The target is archease from Calditrichota, possibly a single domain of the protein.

Target sequence: MFKIISHTADIGIEVEAVDWEQLFKEAARGWKALVFEDSSIQGKENKPVNLEAQTVEELLVDWLNELNYFLTVHFWVFDKVLNLRISQTGEKGWKLQAEVSGEPYNQDRHYIYFDIKAVTFHQLQIRYDNGKLKTRIFFDI

The binder is a 77-residue minibinder that starts as: MIIYITSEEFERIRREGMSKFRRRFEERLRAKGFEVIGYAEGIRRIRRFVSLYFQFYLRVNGRESYIDVDLVYDENQ

Predicted starting complex, target first:
């Protein structure tokens, strides 16, 4: 589950889930809802995503930046997470392996409501509360 | 600060993880005596330039400040 939240000049999402994989999926859905709202996205192409980070918070930020990278650099619009695994190696931390669907940007169907420049790490904290993982994620626009 | 890189270097840093590069740069800032209190990172496009963007929030003598770092390549090169 996610919820769009607003704080002064920033915009963000609040996400909760029962495990890491669902948390990252909900964060991606929240990012998509923020940027595209109800735009018609017909994801028939697949792209792999493989990421590593020292902390799960950094991994989450890298995950959202990958989706924004597809849009801003390759003009490719994320639709759905097809599969996603989060693991922690005993060596150096957290890994994400995923496959996502999407399509090339189409100006007649895809309306960009926010031009996200960056994800803010300050105050990013993933907490465990009442059997669920919870976090707030803020974006610079 | 703008640092010009190749598209190959851009992709290498992105594949290794932007957070790993951020940590190394953050360590350099701390080694120079800066107090890093927060950061942001993203990927942005300005016309033909593509950037791995980092912003570091600093505290210097009780005052807040920041440094922007863009690692950019020119799509026309």
């Amino acid at each position: 589950m996610f919820k769009i939240i607003s704080h002064t000049a920033d915009i963000g999402i609040e996400v909760e889930a029962v495990d890491w994989e669902q948390l990252f999926k909900e964060a991606a859905r929240g990012w998509k809802a923020l940027v595209f709202e109800d735009s018609s996205i017909q994801g028939k192409e697949n792209k792999p995503v493989n990421l590593e980070a020292q902390t799960v918070e950094e991994l989450l930020v890298d995950w959202l930046n990958e989706l924004n990278y597809f849009l801003t650099v390759h003009f490719w619009v994320f639709d759905k997470v097809l599969n996603l695994r989060i693991s922690q190696t005993g060596e150096k931390g957290w890994k994400l392996q995923a496959e996502v669907s999407g399509e090339p940007y189409n100006q007649d169907r895809h309306y960009i409501y926010f031009d996200i420049k960056a994800v803010t790490f300050h105050q990013l904290q993933i907490r465990y509360d009442n059997g669920k993982l919870k976090t707030r994620i803020f974006f610079d626009i | 600060m703008i640092i010009y890189i190749t598209s190959e270097e851009f992709e290498r840093i992105r594949r290794e993880g932007m957070s790993k590069f951020r940590r190394r740069f953050e360590e350099r800032l701390r080694a120079k005596g800066f107090e890093v209190i927060g950061y942001a990172e993203g990927i942005r496009r300005i016309r033909r330039f593509v950037s791995l963007y980092f912003q570091f929030y600093l505290r210097v003598n009780g005052r807040e400040s920041y440094i922007d770092v863009d690692l950019v390549y020119d799509e026309n090169q």

The site on the target combines a helix, which runs from acidic E58, D62 and E66 to Y69, T72 and V73, with a strand spanning K117 to T120 and the loop residues F121 and H122 beyond it. The binder lays its second strand along that strand and brings its first two helices against the helical face.

All structures and binding effects here are computed, resting on a prediction model's assessment of the interface, and none is measured. Each variant is made from the best design so far, called the parent, and compared with it.

## G38D and Y53R

Binder G38, in strand 2, grazes target H122, while Y53, in strand 3, rests on target A118. What happens when they become aspartate and arginine?

The pair is predicted to improve binding and is carried forward. D38 hydrogen-bonds to target H122 and packs against it, whereas R53 only brushes target K117. Binder A40 settles on target T120, though hydrogen bonds from binder R14, S19 and I37 disappear. The new hold on H122 may explain the gain, but neither mutation is tested alone.

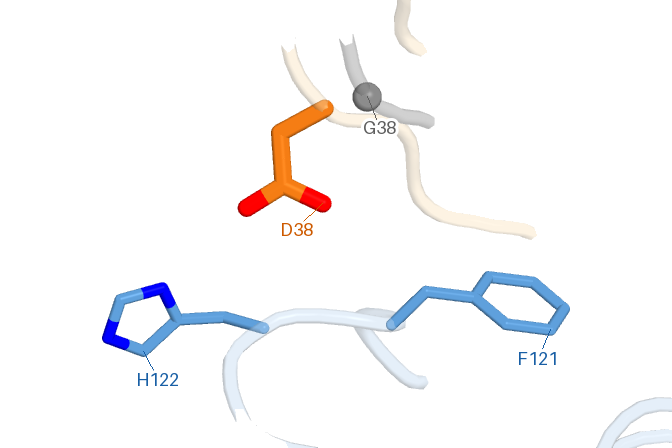
G38D beside target F121 and H122, with the old side chain gray, the new one orange and target residues blue. In every panel, a dashed line is a polar contact in that particular model; the text goes by what most predictions agree on, which may be fewer bonds.

## R23Y

In binder helix 2, R23 forms a salt bridge with target E58 and both packs against and hydrogen-bonds to target Q54. Can tyrosine take its place?

The variant scores far below the parent, with no reliable binding pose. Tyrosine can donate a hydrogen bond but has no positive charge, so losing the salt bridge is a likely cause.

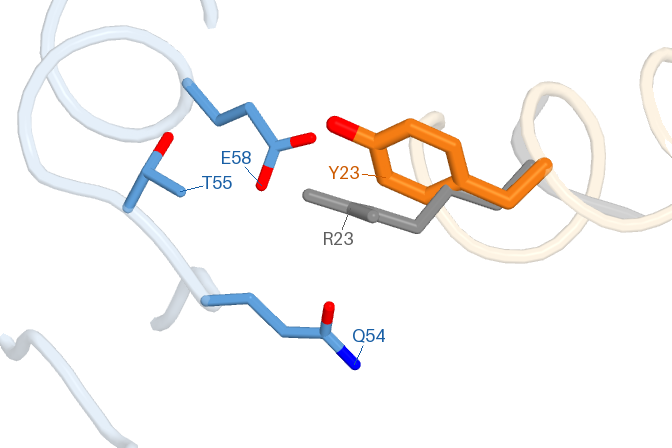
R23Y overlaid on the parent's pose, with target Q54, T55 and E58.

## S19A and Y39L

Binder S19, in helix 2, lies against target E58. Y39, in strand 2, packs against target F121 and pairs with its backbone. How do alanine and leucine fare here?

The modelled interface deteriorates sharply, and the binder's placement becomes uncertain. A small polar group and an aromatic ring vanish together, so either loss could be responsible.

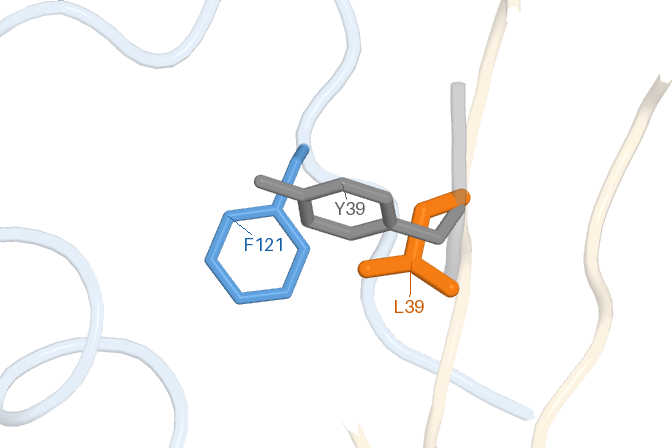
Y39L overlaid on the parent's pose, with target F121.

## R44Q

R44, in binder strand 2, makes a salt bridge with target D115 but also presses against the positively charged target K117. What does neutral glutamine do?

It is predicted to impair binding severely, and no dependable pose emerges. Arginine's reach and charge pairing may be worth more than relief from the nearby like charge.

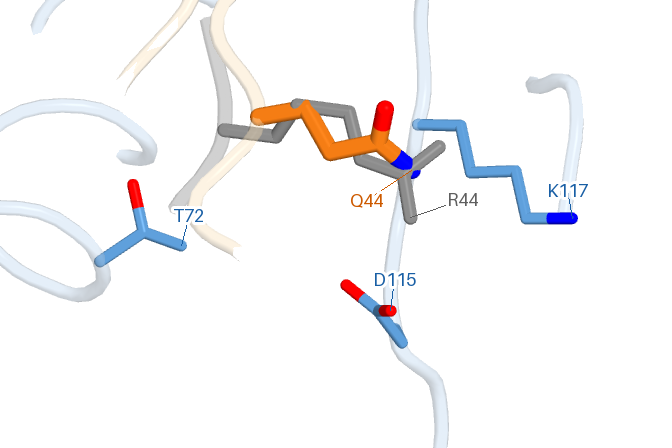
R44Q overlaid on the parent's pose, with target T72, D115 and K117.

## R22K

Binder R22, in helix 2, also forms a salt bridge with target E58. Is lysine interchangeable with it?

This variant ranks far lower and cannot be placed with confidence. Since the charge is unchanged, the position probably depends on arginine's length or its broad, flat guanidinium group.

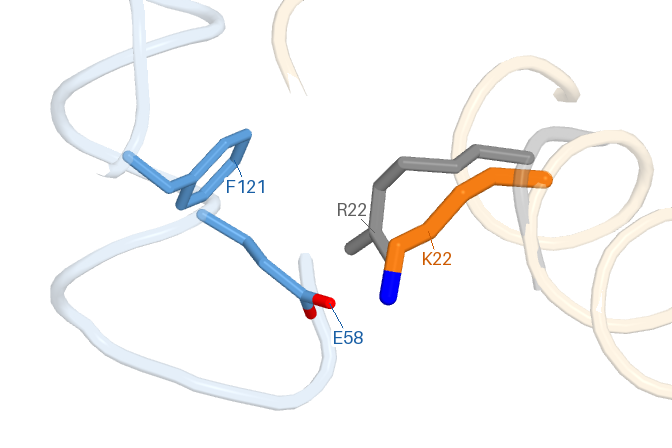
R22K overlaid on the parent's pose, with target E58 and F121.

## Q55E

Q55, in binder strand 3, only just reaches target D140. What follows from making it glutamate?

The variant scores far above the parent and replaces it. E55 sits near the like charge of target D140, binder D38 gains a hydrogen bond to the backbone of target H122, and binder R45 stops packing against target V73. Neighbouring acids usually repel, and these contacts do not explain so large a gain.

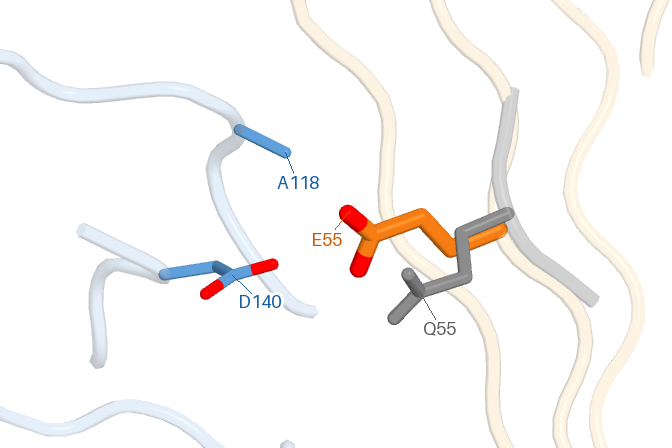
Q55E with target A118 and D140.

## R44T and R45L

In binder strand 2, R44 leans on target K117. R45 hydrogen-bonds to the backbone of target T72 and V73 and packs against T72 and F75. How do threonine and leucine compare?

Together they rank far lower. T44 merely skims target T72 and V73, L45 keeps only the contact with target F75, and binder I43 loses a backbone hydrogen bond to target N68. Leucine's side chain cannot donate hydrogen bonds, which may contribute, but the mutations are not separated.

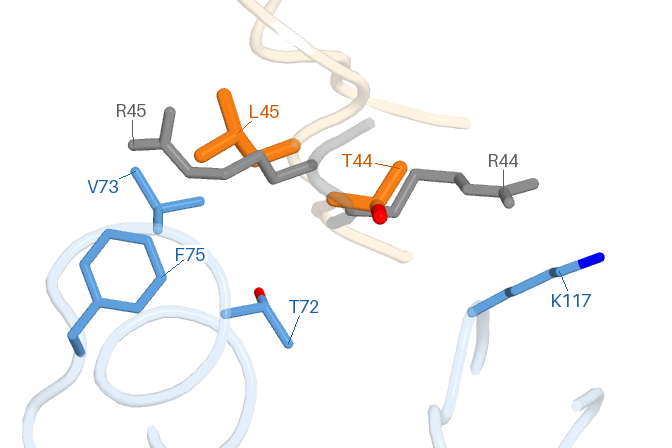
R44T and R45L with target T72, V73, F75 and K117.

## Y39L and R44W

Binder Y39 lies against target F121, and binder R44 against target K117. What if the strand carries leucine and tryptophan at these positions?

Predicted binding is greatly impaired, leaving no trustworthy pose. Each position has already been changed in lower-ranking variants, so both mutations are suspects.

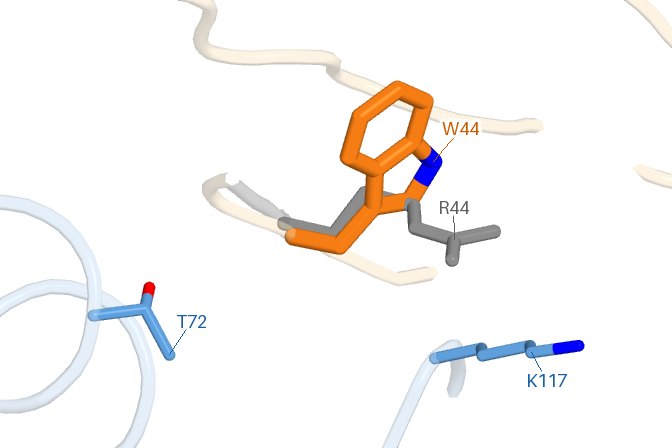
R44W overlaid on the parent's pose, with target T72 and K117.

## S19N and G42A

Binder S19 touches target E58, while G42, in strand 2, lightly contacts target N65, K117 and A118. What comes of asparagine and alanine?

The result scores far below the parent, without a well-defined pose. Both mutations enlarge a small interface residue, so crowding at either is plausible.

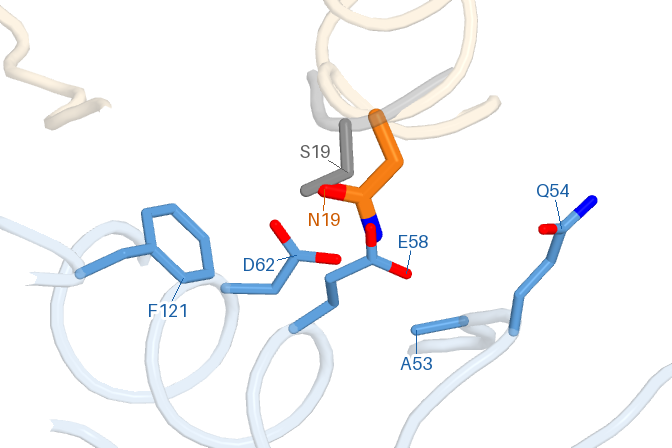
S19N overlaid on the parent's pose, with target A53, Q54, E58, D62 and F121.

## R63Y

R63, in binder strand 4, has no consistent contact with the target. Does tyrosine change the picture?

The ranking is about the same, and the parent stays. Y63 finds no lasting partner either, which suggests that the position lies outside the working interface.

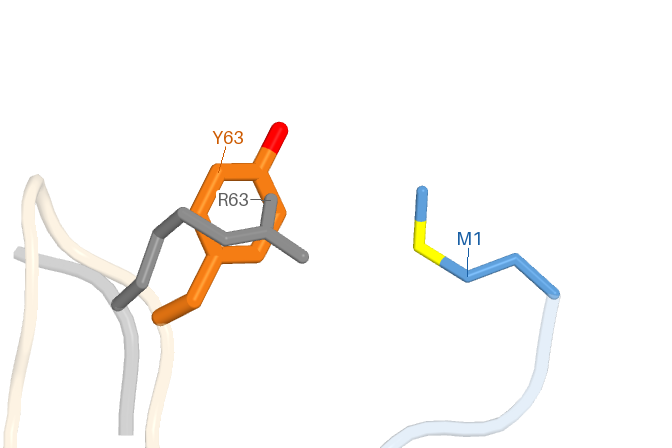
R63Y with target M1.

## R23E

Binder R23 still engages target Q54 and E58. What does reversing its charge do?

The modelled interface deteriorates badly, and the pose is no longer dependable. Glutamate would remove the salt bridge and put a negative charge near E58, a likely double cost.

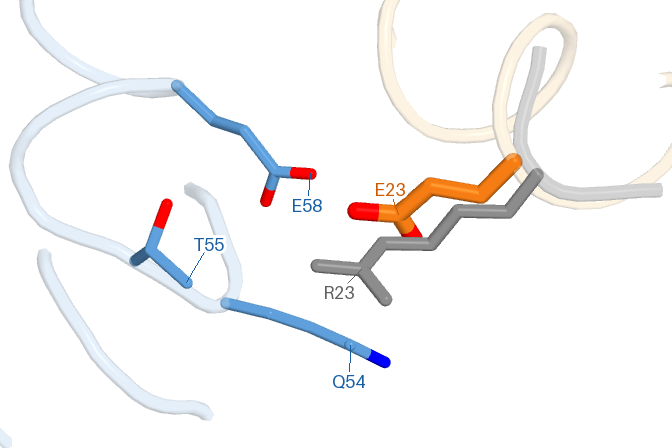
R23E overlaid on the parent's pose, with target Q54, T55 and E58.

## R14M

In binder helix 1, R14 forms a salt bridge with target E66 and lies against target Y69. How does methionine serve here?

It ranks far lower, with no convincing placement. Methionine could still cover the tyrosine ring but offers E66 no good polar partner, which may be the problem.

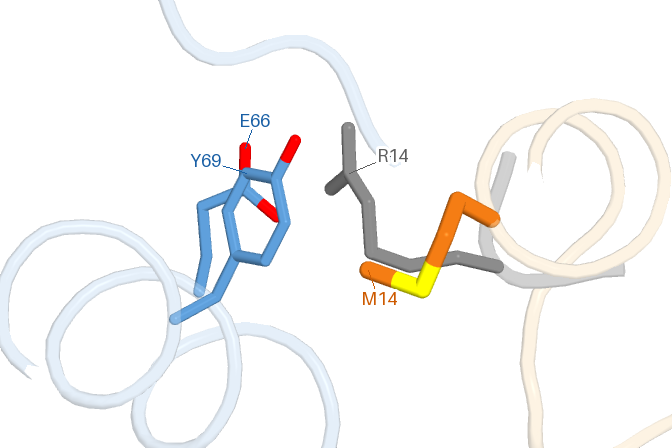
R14M overlaid on the parent's pose, with target E66 and Y69.

## R23N

Can asparagine, polar but short and neutral, stand in for binder R23 against target Q54 and E58?

The mutation is predicted to impair binding strongly. N23 scarcely reaches Q54 and loses E58, although binder R44 gains a salt bridge with target D115. Polarity without length or charge appears insufficient.

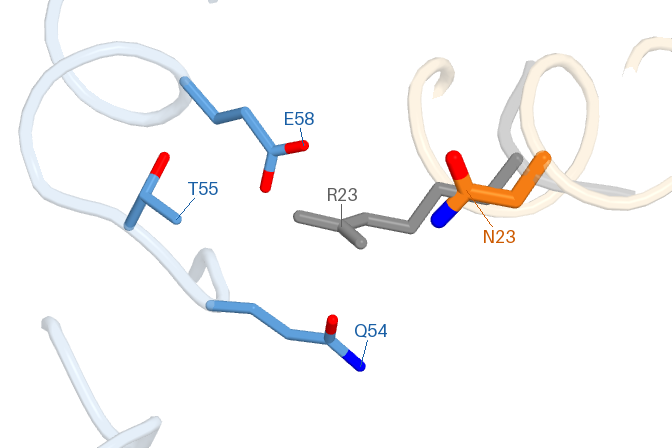
R23N with target Q54, T55 and E58.

## R14L and I43F

Binder R14 contacts target E66 and Y69. I43, in strand 2, packs against target N65 and Y69 and makes a backbone hydrogen bond to target N68. What do leucine and phenylalanine bring?

The variant falls far below the parent, and its pose is unresolved. Leucine cannot hydrogen-bond to E66 through its side chain, and phenylalanine may crowd the target helix. Either could account for the drop.

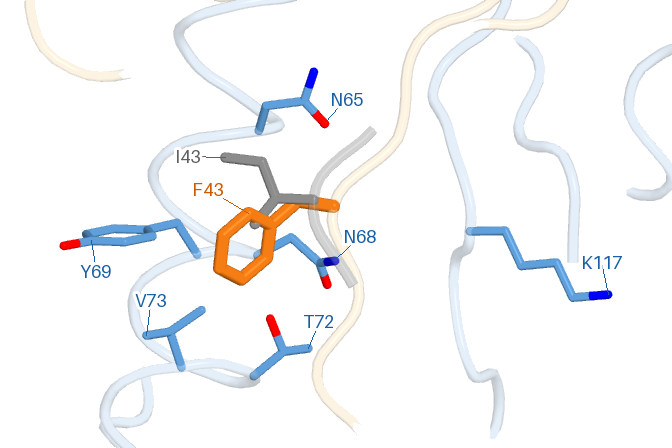
I43F overlaid on the parent's pose, with target N65, N68, Y69, T72, V73 and K117.

## Y39I

Binder Y39 meets target F121 through both backbone and side chain. What happens with isoleucine?

It scores below the parent. I39 keeps the backbone hydrogen bond and the packing, so the contacts give no clear reason. An aromatic ring may simply fit F121 better than a branched side chain.

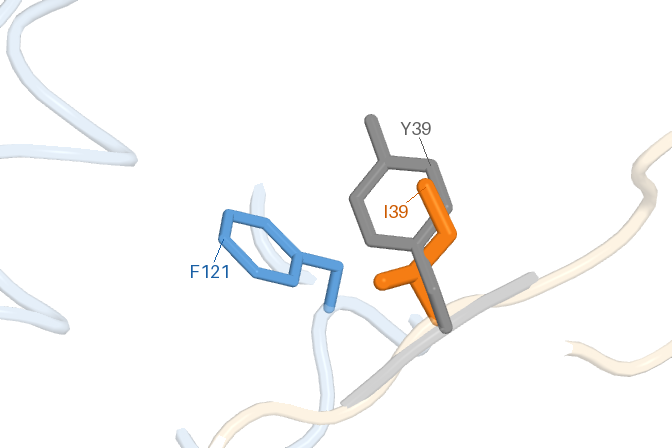
Y39I with target F121.

## R14H

Binder R14 pairs with target E66 and rests on target Y69. How does histidine compare?

The modelled interface improves, and this variant becomes the parent. H14 hydrogen-bonds to E66 and still packs against Y69. Binder F10, M18 and S19 gain contacts with target V73, N65 and D62, respectively, while binder D38 and R45 give up some of theirs. Set beside methionine and leucine, this suggests that a polar bond to E66 matters but need not be a salt bridge.

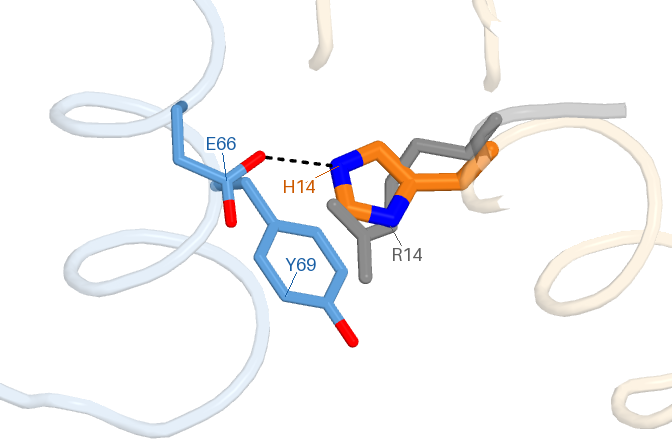
R14H with target E66 and Y69.

## E41Q and L52F

E41, in binder strand 2, packs against target V61 and F121, makes backbone hydrogen bonds to target N65 and V119, and sits near acidic target D62. Binder L52, in strand 3, has no stable target contact. What do glutamine and phenylalanine change?

The pair ranks higher and is kept. Q41 retains the packing and backbone bonds and adds hydrogen bonds to target D62 and N65. Binder K20 and R22 also gain packing against target E52 and F121, respectively. Turning a repulsion into a hydrogen bond is an appealing explanation, but F52, though it makes no regular contact, could act through the binder's fold.

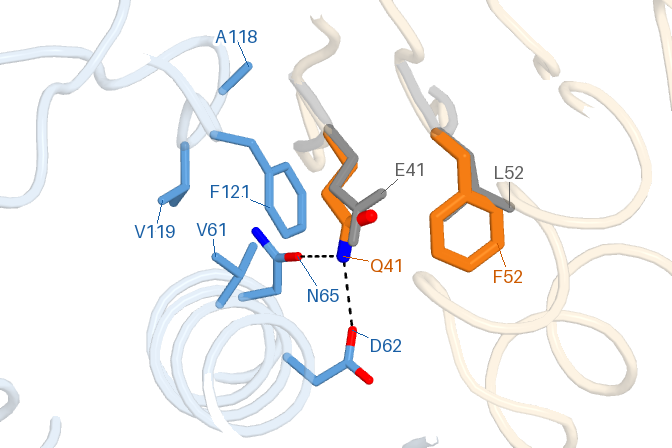
E41Q and L52F with target V61, D62, N65, A118, V119 and F121.

## R23F and A40N

Binder R23 holds target Q54 and E58, and A40, in strand 2, sits on target T120. Where do phenylalanine and asparagine leave the design?

They are predicted to impair binding, so the parent stays. F23 packs against Q54 but loses the hydrogen bond and salt bridge, N40 touches target A118 as well as T120, and binder F10 loses its packing against target Y69. The missing positive charge fits the other results at position 23, though the share due to A40N is unknown.

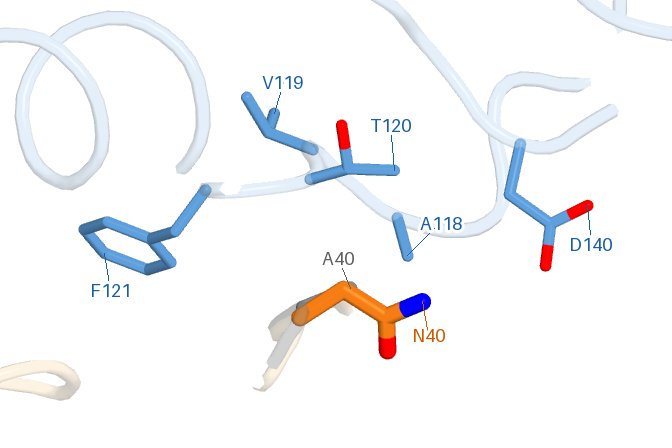
A40N with target A118, V119, T120, F121 and D140.

## What the target wants

The best design carries R14H, G38D, E41Q, L52F, Y53R and Q55E. It ranks far above the start, and its interface is predicted with confidence.

Final sequence: MIIYITSEEFERIHREGMSKFRRRFEERLRAKGFEVIDYAQGIRRIRRFVSFRFEFYLRVNGRESYIDVDLVYDENQ

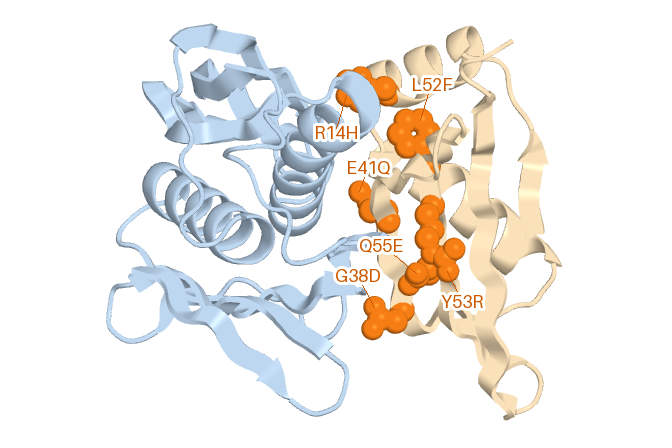
The final complex, with the target pale blue, the binder pale orange and side chains that differ from the start as orange spheres.

The predictions favor a binder strand that pairs with the backbone of target V119 and F121. Along it, they prefer an aromatic residue at 39 against target F121 and arginines at 44 and 45, the latter reaching the backbone of target T72 and V73. Aspartate at 38 for target H122 and neutral glutamine at 41 for target D62 and N65 also appear suitable, though each arrives with a second mutation.

On the binder's helices, the predictions favor arginines at 22 and 23 facing target E58, and a residue at 14, histidine being the best tried, that bonds to target E66 while covering Y69. Glutamate at binder position 55 is strongly favored for reasons the contacts leave open.

The changes to avoid, by these predictions, are replacing the arginines at 22, 23 or 44, even with lysine at 22, and putting a purely hydrophobic residue at 14 or an aliphatic one at 39. Changing 45 or adding bulk at 19, 42 or 43 also looks risky, although that evidence comes only from paired mutations.